How does an antibody grip a surface that mixes charge with grease? The site on this target, an uncharacterized 8.8 kDa protein from the frd-Gp32 intergenic region of Enterobacteria phage LZ1, sets acids and a lysine among aromatic and aliphatic side chains. A binder has to cover the oily parts without leaving charges stranded, cut off from both water and a partner.

Target: MAKVDIDIVDFEYIEEIIRNRYPELSITSVQDSKFWSIQIVVEGPLEDLTRFMANEYCDGMDSEDAEFYMGLIEQ

Starting antibody Fv: VH: QVQLVQSGAEVKKPGASVKVSCKGSGYTFTDHDMHWVRQAPGQRLEWIGEIDPATGKTKYNQKFKGRVTLTVDISASTAYMELSSLRSEDTAVYYCAREVKYEETIFFDIWGQGTLVTVSS VL: DVVMTQSPLSLPVTPGEPASISCRSSQSKSRLLPPSIINWYLQKPGQSPQLLIYGATNRASGVPDRFSGSGSGTDFTLKISRVEAEDVGVYYCMQAKPHRYTFGQGTKVEIK

This is the structural model for those sequences.
């Protein structure tokens, strides 16, 4: 089991993506963030979480930024 | 006035730990997150982590992976940063800084005077 | 990795002349991230950093109006319209993001 703590700006979109494309992942925490965004924790199998972060969260990032956010995954 | 006053300079050997204190005064301590930032000689400022004094919740720069612990003592209006397994490259001035959230911005308005930590064999 | 790049790194100026410091952040095009927050700090010789500009454009309390900030996206600029002797020191831009507070390399401003 792995987890990631991230900020997002569109919770309904992320919830739908996880439900439809990443059924092995779950959102285990939802809080307001001081960055005027939503802080979530996503948990599940490492392979699924890695794919979610790379393909959905880091989509459109350059390699340095993507590497940083991929590093937020904890096992 | 609002002040952050830090503990004095420390000299440590590699492998030891150091605990730096930061006492806030002139404001409600629990209303502002506290950040820790360091500056090695001739280097840029580097963020270490933050703590919400009201809840004790922390966030850390991954670079310090399990070596840093941030705590607060609310009754003393004091924040603490403990860094363990010290290396020579940890030699730096360590600052505490008060966070302000204002109109969709986040910034550090007041900084402590800095604490020099020297790690040498 | 470095995510904030400042230019120039050294800036000798003549008193009364303008100065301009630029800061570039790494580009993030993810639709899911909150926008970056950019701040500017001055560290005078032997002192702690002090806030100059928050949110890219807003002067902090007590900061003279000769300091101004501008920019958006990835490119940000701090300008000093007329440099004074008390303005010497190292200027840092800082990006604030969740989990990620990063400073530029610093720009040393000194009187030539």

All structures and outcomes here are computed predictions, plausible but untested by experiment. Binder residues are marked VH or VL and numbered sequentially along each chain; unmarked residues belong to the target. Each step mutates the baseline, the best design so far.

## Step 1: VL 30 and 97

How do VL S30Y and VL K97V affect binding?

Prediction: Favourably; binding improves. VL S30 hydrogen-bonds to the Y57 backbone and touches M61. Tyrosine gives up that bond but still meets M61, lies against D65, and hydrogen-bonds to D65 and the D62 backbone. VL 97 only grazes F35 and Y69 either way, so the ring's reach is the likelier cause. Both mutations enter the baseline.

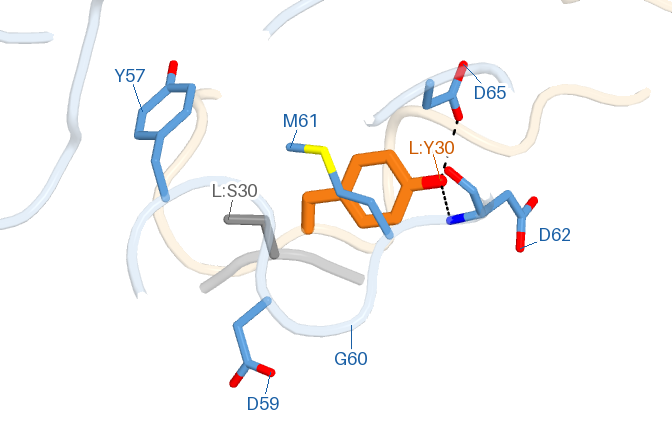
VL S30Y near Y57, M61, D62 and D65, with the old side chain gray, the new one orange and target residues blue. These views use one predicted model apiece and draw its polar contacts as dashes; the text follows the consensus of the predictions, so the two can differ.

## Step 2: Amides and an isoleucine

Would binding suffer with VH E99Q, VH T105I and VL R100N?

Prediction: Yes, badly. The salt bridge from VH E99 to K34 becomes a hydrogen bond, and VL N100 keeps F68 but loses arginine's bridge to D65. VH 105 loses only a glancing touch on W36. Removing the charge pairs may be the cost, though their shares cannot be separated.

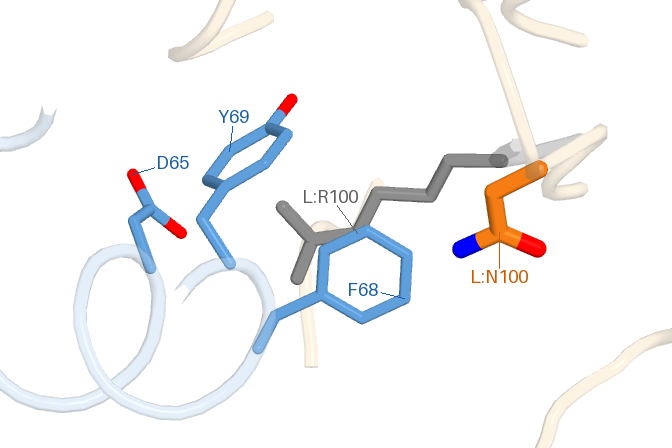
VL R100N beside D65, F68 and Y69.

## Step 3: Two aromatic rings

Do VH K101W and VL I37F favour complex formation?

Prediction: They disfavour it. Tryptophan rests on K34 as lysine does, but phenylalanine loses isoleucine's contact with F35, and VH I106 leaves W36. The rings may fit poorly around this aromatic patch.

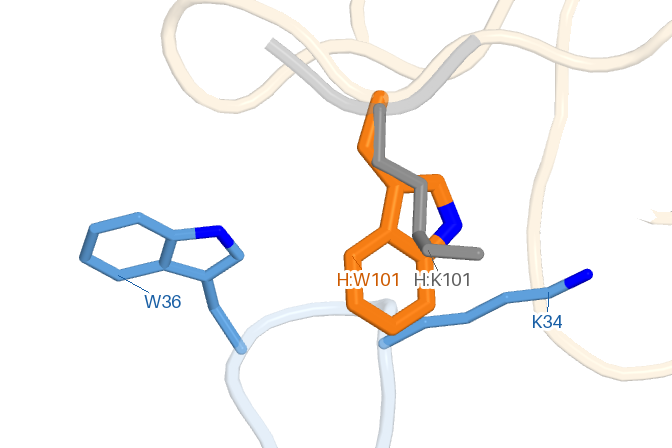
VH K101W beside K34 and W36.

## Step 4: Branched side chains

Do VL L32I, VL V97I and VL P98L leave binding unchanged?

Prediction: No, it drops sharply. In the baseline, VL L32 pairs backbones with V9 and touches Y13, while VL P98 sits against D7 and F35. The mutant cannot be placed reliably, so there are no new contacts to explain the loss.

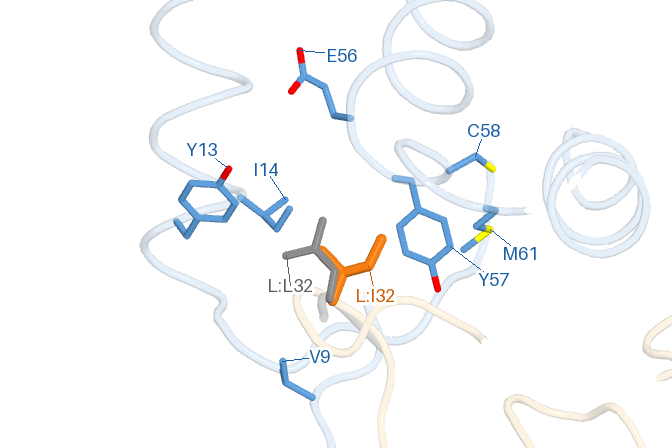
VL L32I with V9, Y13, I14 and Y57.

## Step 5: VL 33 and 99

Suppose VL L33M and VL H99R are introduced. What happens to binding?

Prediction: Probably little. Methionine keeps Y57 and Y69 but lets go of M61. Arginine retains histidine's bond to the D5 backbone and adds a salt bridge to D5, while losing packing against D5 and F68. Gains and losses may cancel, and the baseline stands.

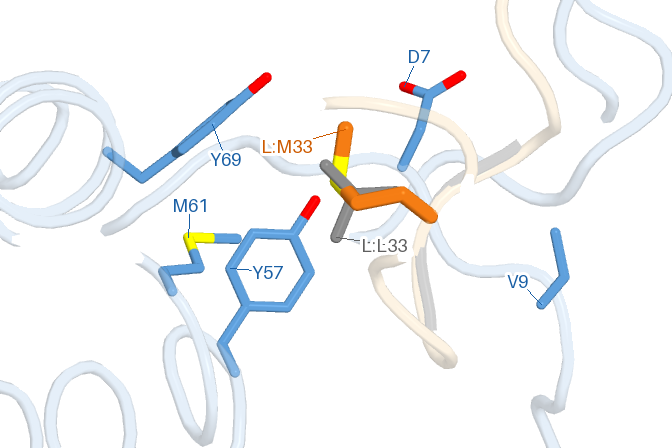
VL L33M among Y57, M61 and Y69.

## Step 6: A charge reversal and CDR-L1

What is the effect of VH K101E, VL Y30N and VL L32F?

Prediction: Unfavourable; binding suffers. VH 101 still rests on K34, and VL F32 adds I14, E56 and Y57 to its neighbours. VL N30 bonds to the Y57 and D59 backbones but abandons D62 and D65, a loss that may outweigh the extra packing.

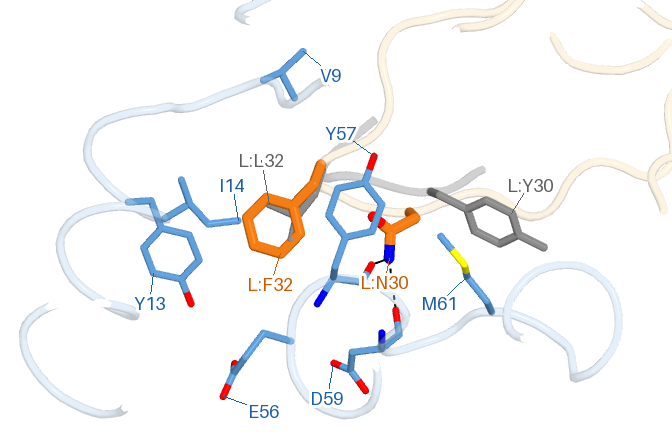
VL L32F and VL Y30N near Y13, I14, Y57 and D59.

## Step 7: Three neighbours in CDR-L1

Would VL Y30H, VL R31Y and VL L32Q hurt binding?

Prediction: Yes, it weakens. VL H30 also trades D62 and D65 for the Y57 and D59 backbones. VL Y31 gains a hydrogen bond to D10, while VL Q32 leaves Y13 and bonds to the V9 and D10 backbones. Such bonds may earn little, since they replace bonds to water.

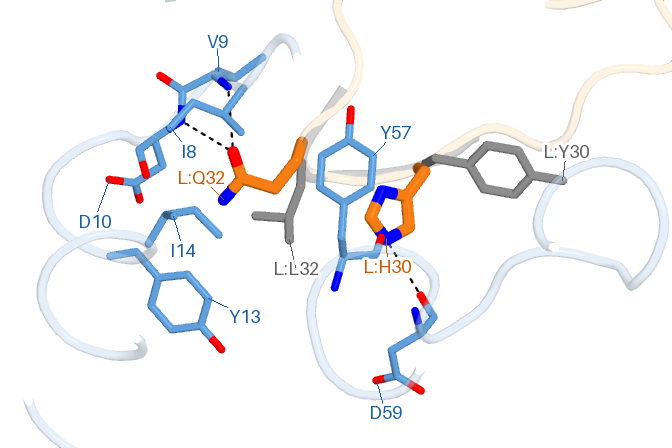
VL L32Q and VL Y30H near V9, D10, Y57 and D59.

## Step 8: Basic side chains

Is the complex favoured or disfavoured by VL R31K, VL V97K and VL H99R?

Prediction: Favoured. Where VL R31 merely brushes V9 and Y13, lysine lies against D59 and forms a salt bridge. VL 97 returns to lysine, still making little contact, and VL R99 keeps only the D5 backbone bond. Extra positive charge plausibly suits this acidic target; a D59 bridge also appears in step 5, so it may not suffice alone. All three mutations join the baseline.

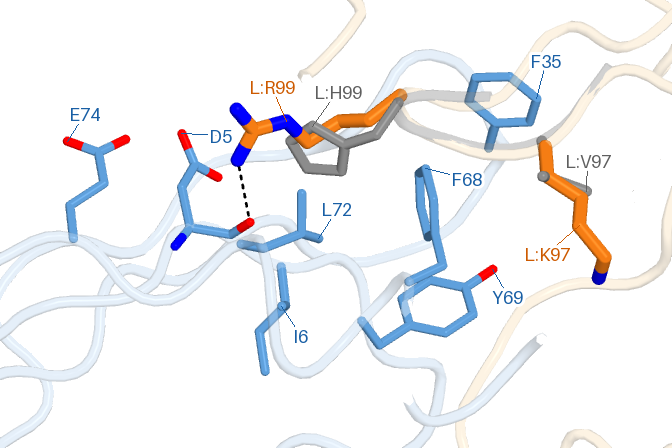
VL H99R and VL V97K with D5, F35, F68 and Y69.

## Step 9: Hydrophobic swaps

Is binding unchanged by VH E99W, VH I106V and VL L33M?

Prediction: Yes, roughly. Tryptophan still touches K34, but the salt bridges from VH E99 and VH E50 disappear. VH D52 forms one instead, perhaps compensating. Valine keeps F35 and W36 without reaching K34, and methionine matches leucine's contacts. The baseline stays.

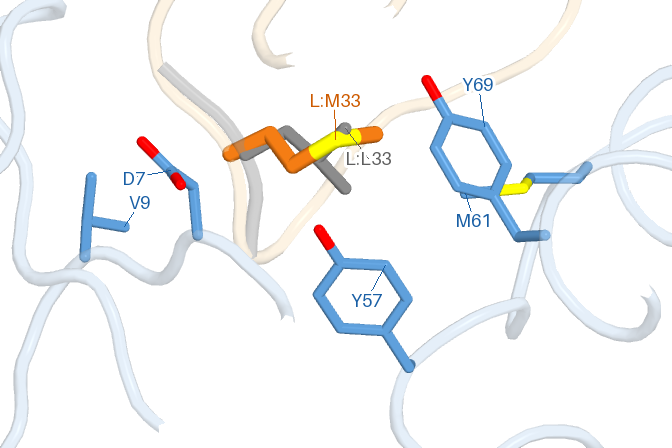
VL L33M near Y57 and Y69.

## Step 10: VL 31 and 34

Suppose the binder takes VL K31N and VL P34V. What follows?

Prediction: Binding probably weakens greatly. Asparagine replaces the D59 salt bridge with bonds to the Y57 and D59 backbones. Valine leaves proline's place against V9, F35 and S37 for Y57 and M61, and the binder shifts on the target. Proline's rigid ring may help hold this loop in register.

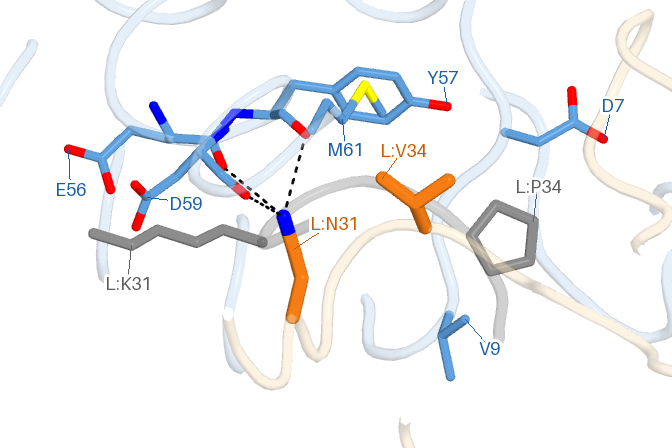
VL P34V and VL K31N near V9, Y57, D59 and M61, with the old binder laid onto the new pose.

## Step 11: Phenylalanines in CDR-L3

How does binding respond to VL A96F and VL R99F?

Prediction: It suffers. VL F96 makes fuller contact with F35, but VL F99 lies against D5 without arginine's backbone hydrogen bond. A nonpolar ring is probably a poor partner for that acid.

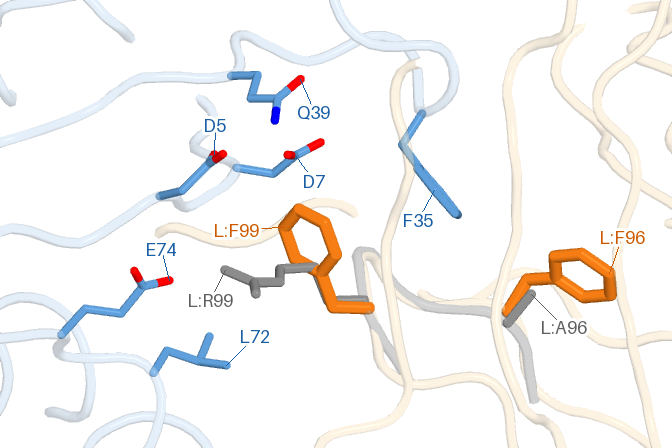
VL R99F and VL A96F near D5, D7 and F35.

## Step 12: Conservative swaps

If VH K101R, VL L33M and VL A56V are made, does binding suffer?

Prediction: No, it improves slightly. Arginine keeps K34 and also reaches W36, although its charge lies close to that of K34. Methionine retains Y57 and Y69, and VL 56 has no lasting contact before or after. The W36 contact may help, but nothing isolates it. All three carry into the baseline.

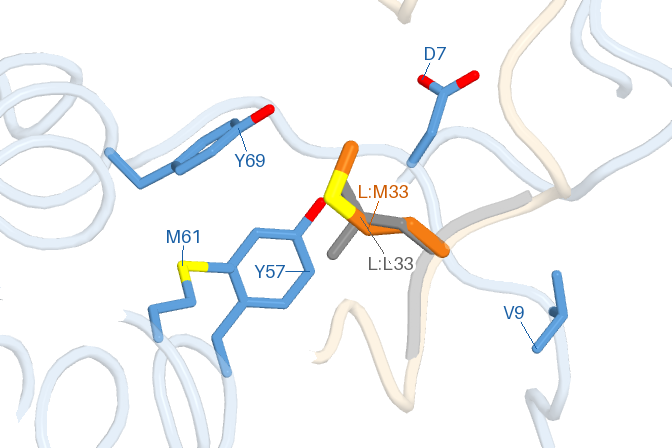
VL L33M with Y57, M61 and Y69.

## Step 13: Across three loops

Do VH E104I, VL Y30W and VL R99K favour the complex?

Prediction: They strongly disfavour it. Isoleucine keeps W36, though VH R101 loses it, and lysine adds a salt bridge to D5. Tryptophan covers M61 and D65 but lacks tyrosine's hydrogen bond to D65, making the missing hydroxyl a reasonable suspect.

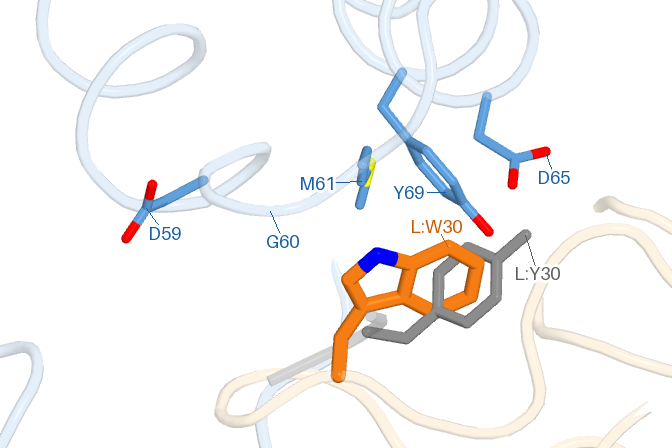
VL Y30W beside M61, D65 and Y69.

## Step 14: Two hydroxyls

Does binding hold steady with VL I37S and VL R99Y?

Prediction: No, it goes down. Serine loses F35, and tyrosine swaps the D5 backbone bond for contact with F35, which VL Y101 no longer touches. Either the missing bond or the rearranged packing could be responsible.

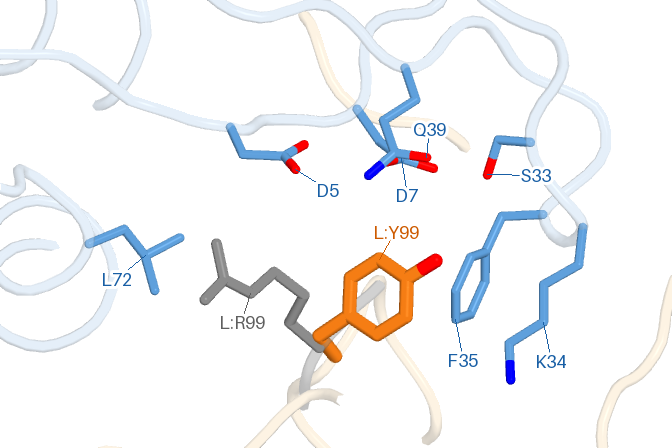
VL R99Y near D5, D7 and F35.

## Step 15: Serines and a leucine

What happens if VH E104L, VL P98S and VL R100S are introduced?

Prediction: Binding probably weakens. Leucine keeps W36, and VL S98 keeps proline's neighbours while hydrogen-bonding to D7. VL S100 holds F68 but loses Y69 and the D65 salt bridge. That echoes step 2 and suggests the arginine matters.

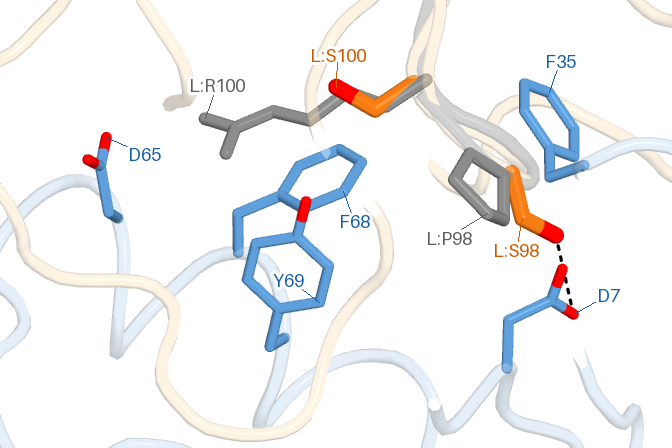
VL P98S and VL R100S with D7, F35, D65 and F68.

## What this target wants

The best design comes from step 12 and is predicted to bind far better than the start. It carries VH K101R and the VL mutations S30Y, R31K, L33M, A56V and H99R.

Final design: VH: QVQLVQSGAEVKKPGASVKVSCKGSGYTFTDHDMHWVRQAPGQRLEWIGEIDPATGKTKYNQKFKGRVTLTVDISASTAYMELSSLRSEDTAVYYCAREVRYEETIFFDIWGQGTLVTVSS VL: DVVMTQSPLSLPVTPGEPASISCRSSQSKYKLMPPSIINWYLQKPGQSPQLLIYGVTNRASGVPDRFSGSGSGTDFTLKISRVEAEDVGVYYCMQAKPRRYTFGQGTKVEIK

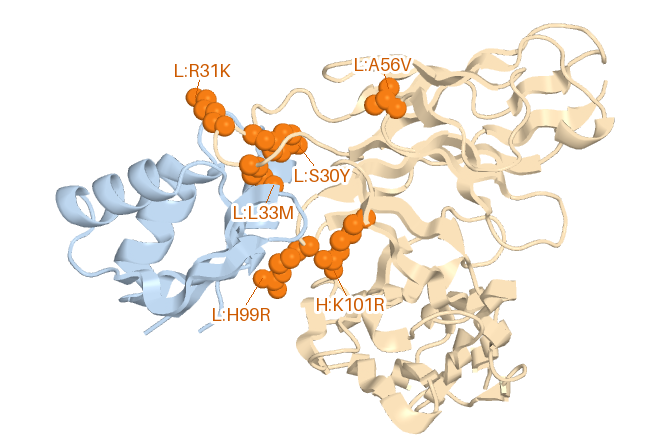
The final complex, with the target pale blue, the binder pale orange and side chains that differ from the start as orange spheres.

Because mutations come in groups, each preference is an inference. Along the acidic surface, the predictions favour tyrosine at VL 30 to cover M61 and hydrogen-bond to D65, with basic side chains at VL 31, 99 and 100 facing D59, D5 and D65. They also favour keeping acids around K34, here VH D33, VH E50 and VH E99, although the exact partners can vary.

On the oily patches, the predictions favour moderate size: VL L32 against Y13, leucine or methionine at VL 33 against Y57 and Y69, and VL P34, VL I37, VL P98 and VH I106 around F35. Arginine at VH 101 may add a little at W36. The changes to avoid are replacing those prolines, losing the bonds to D65, putting phenylalanine or tyrosine at VL 99, and markedly enlarging or shrinking VL 37.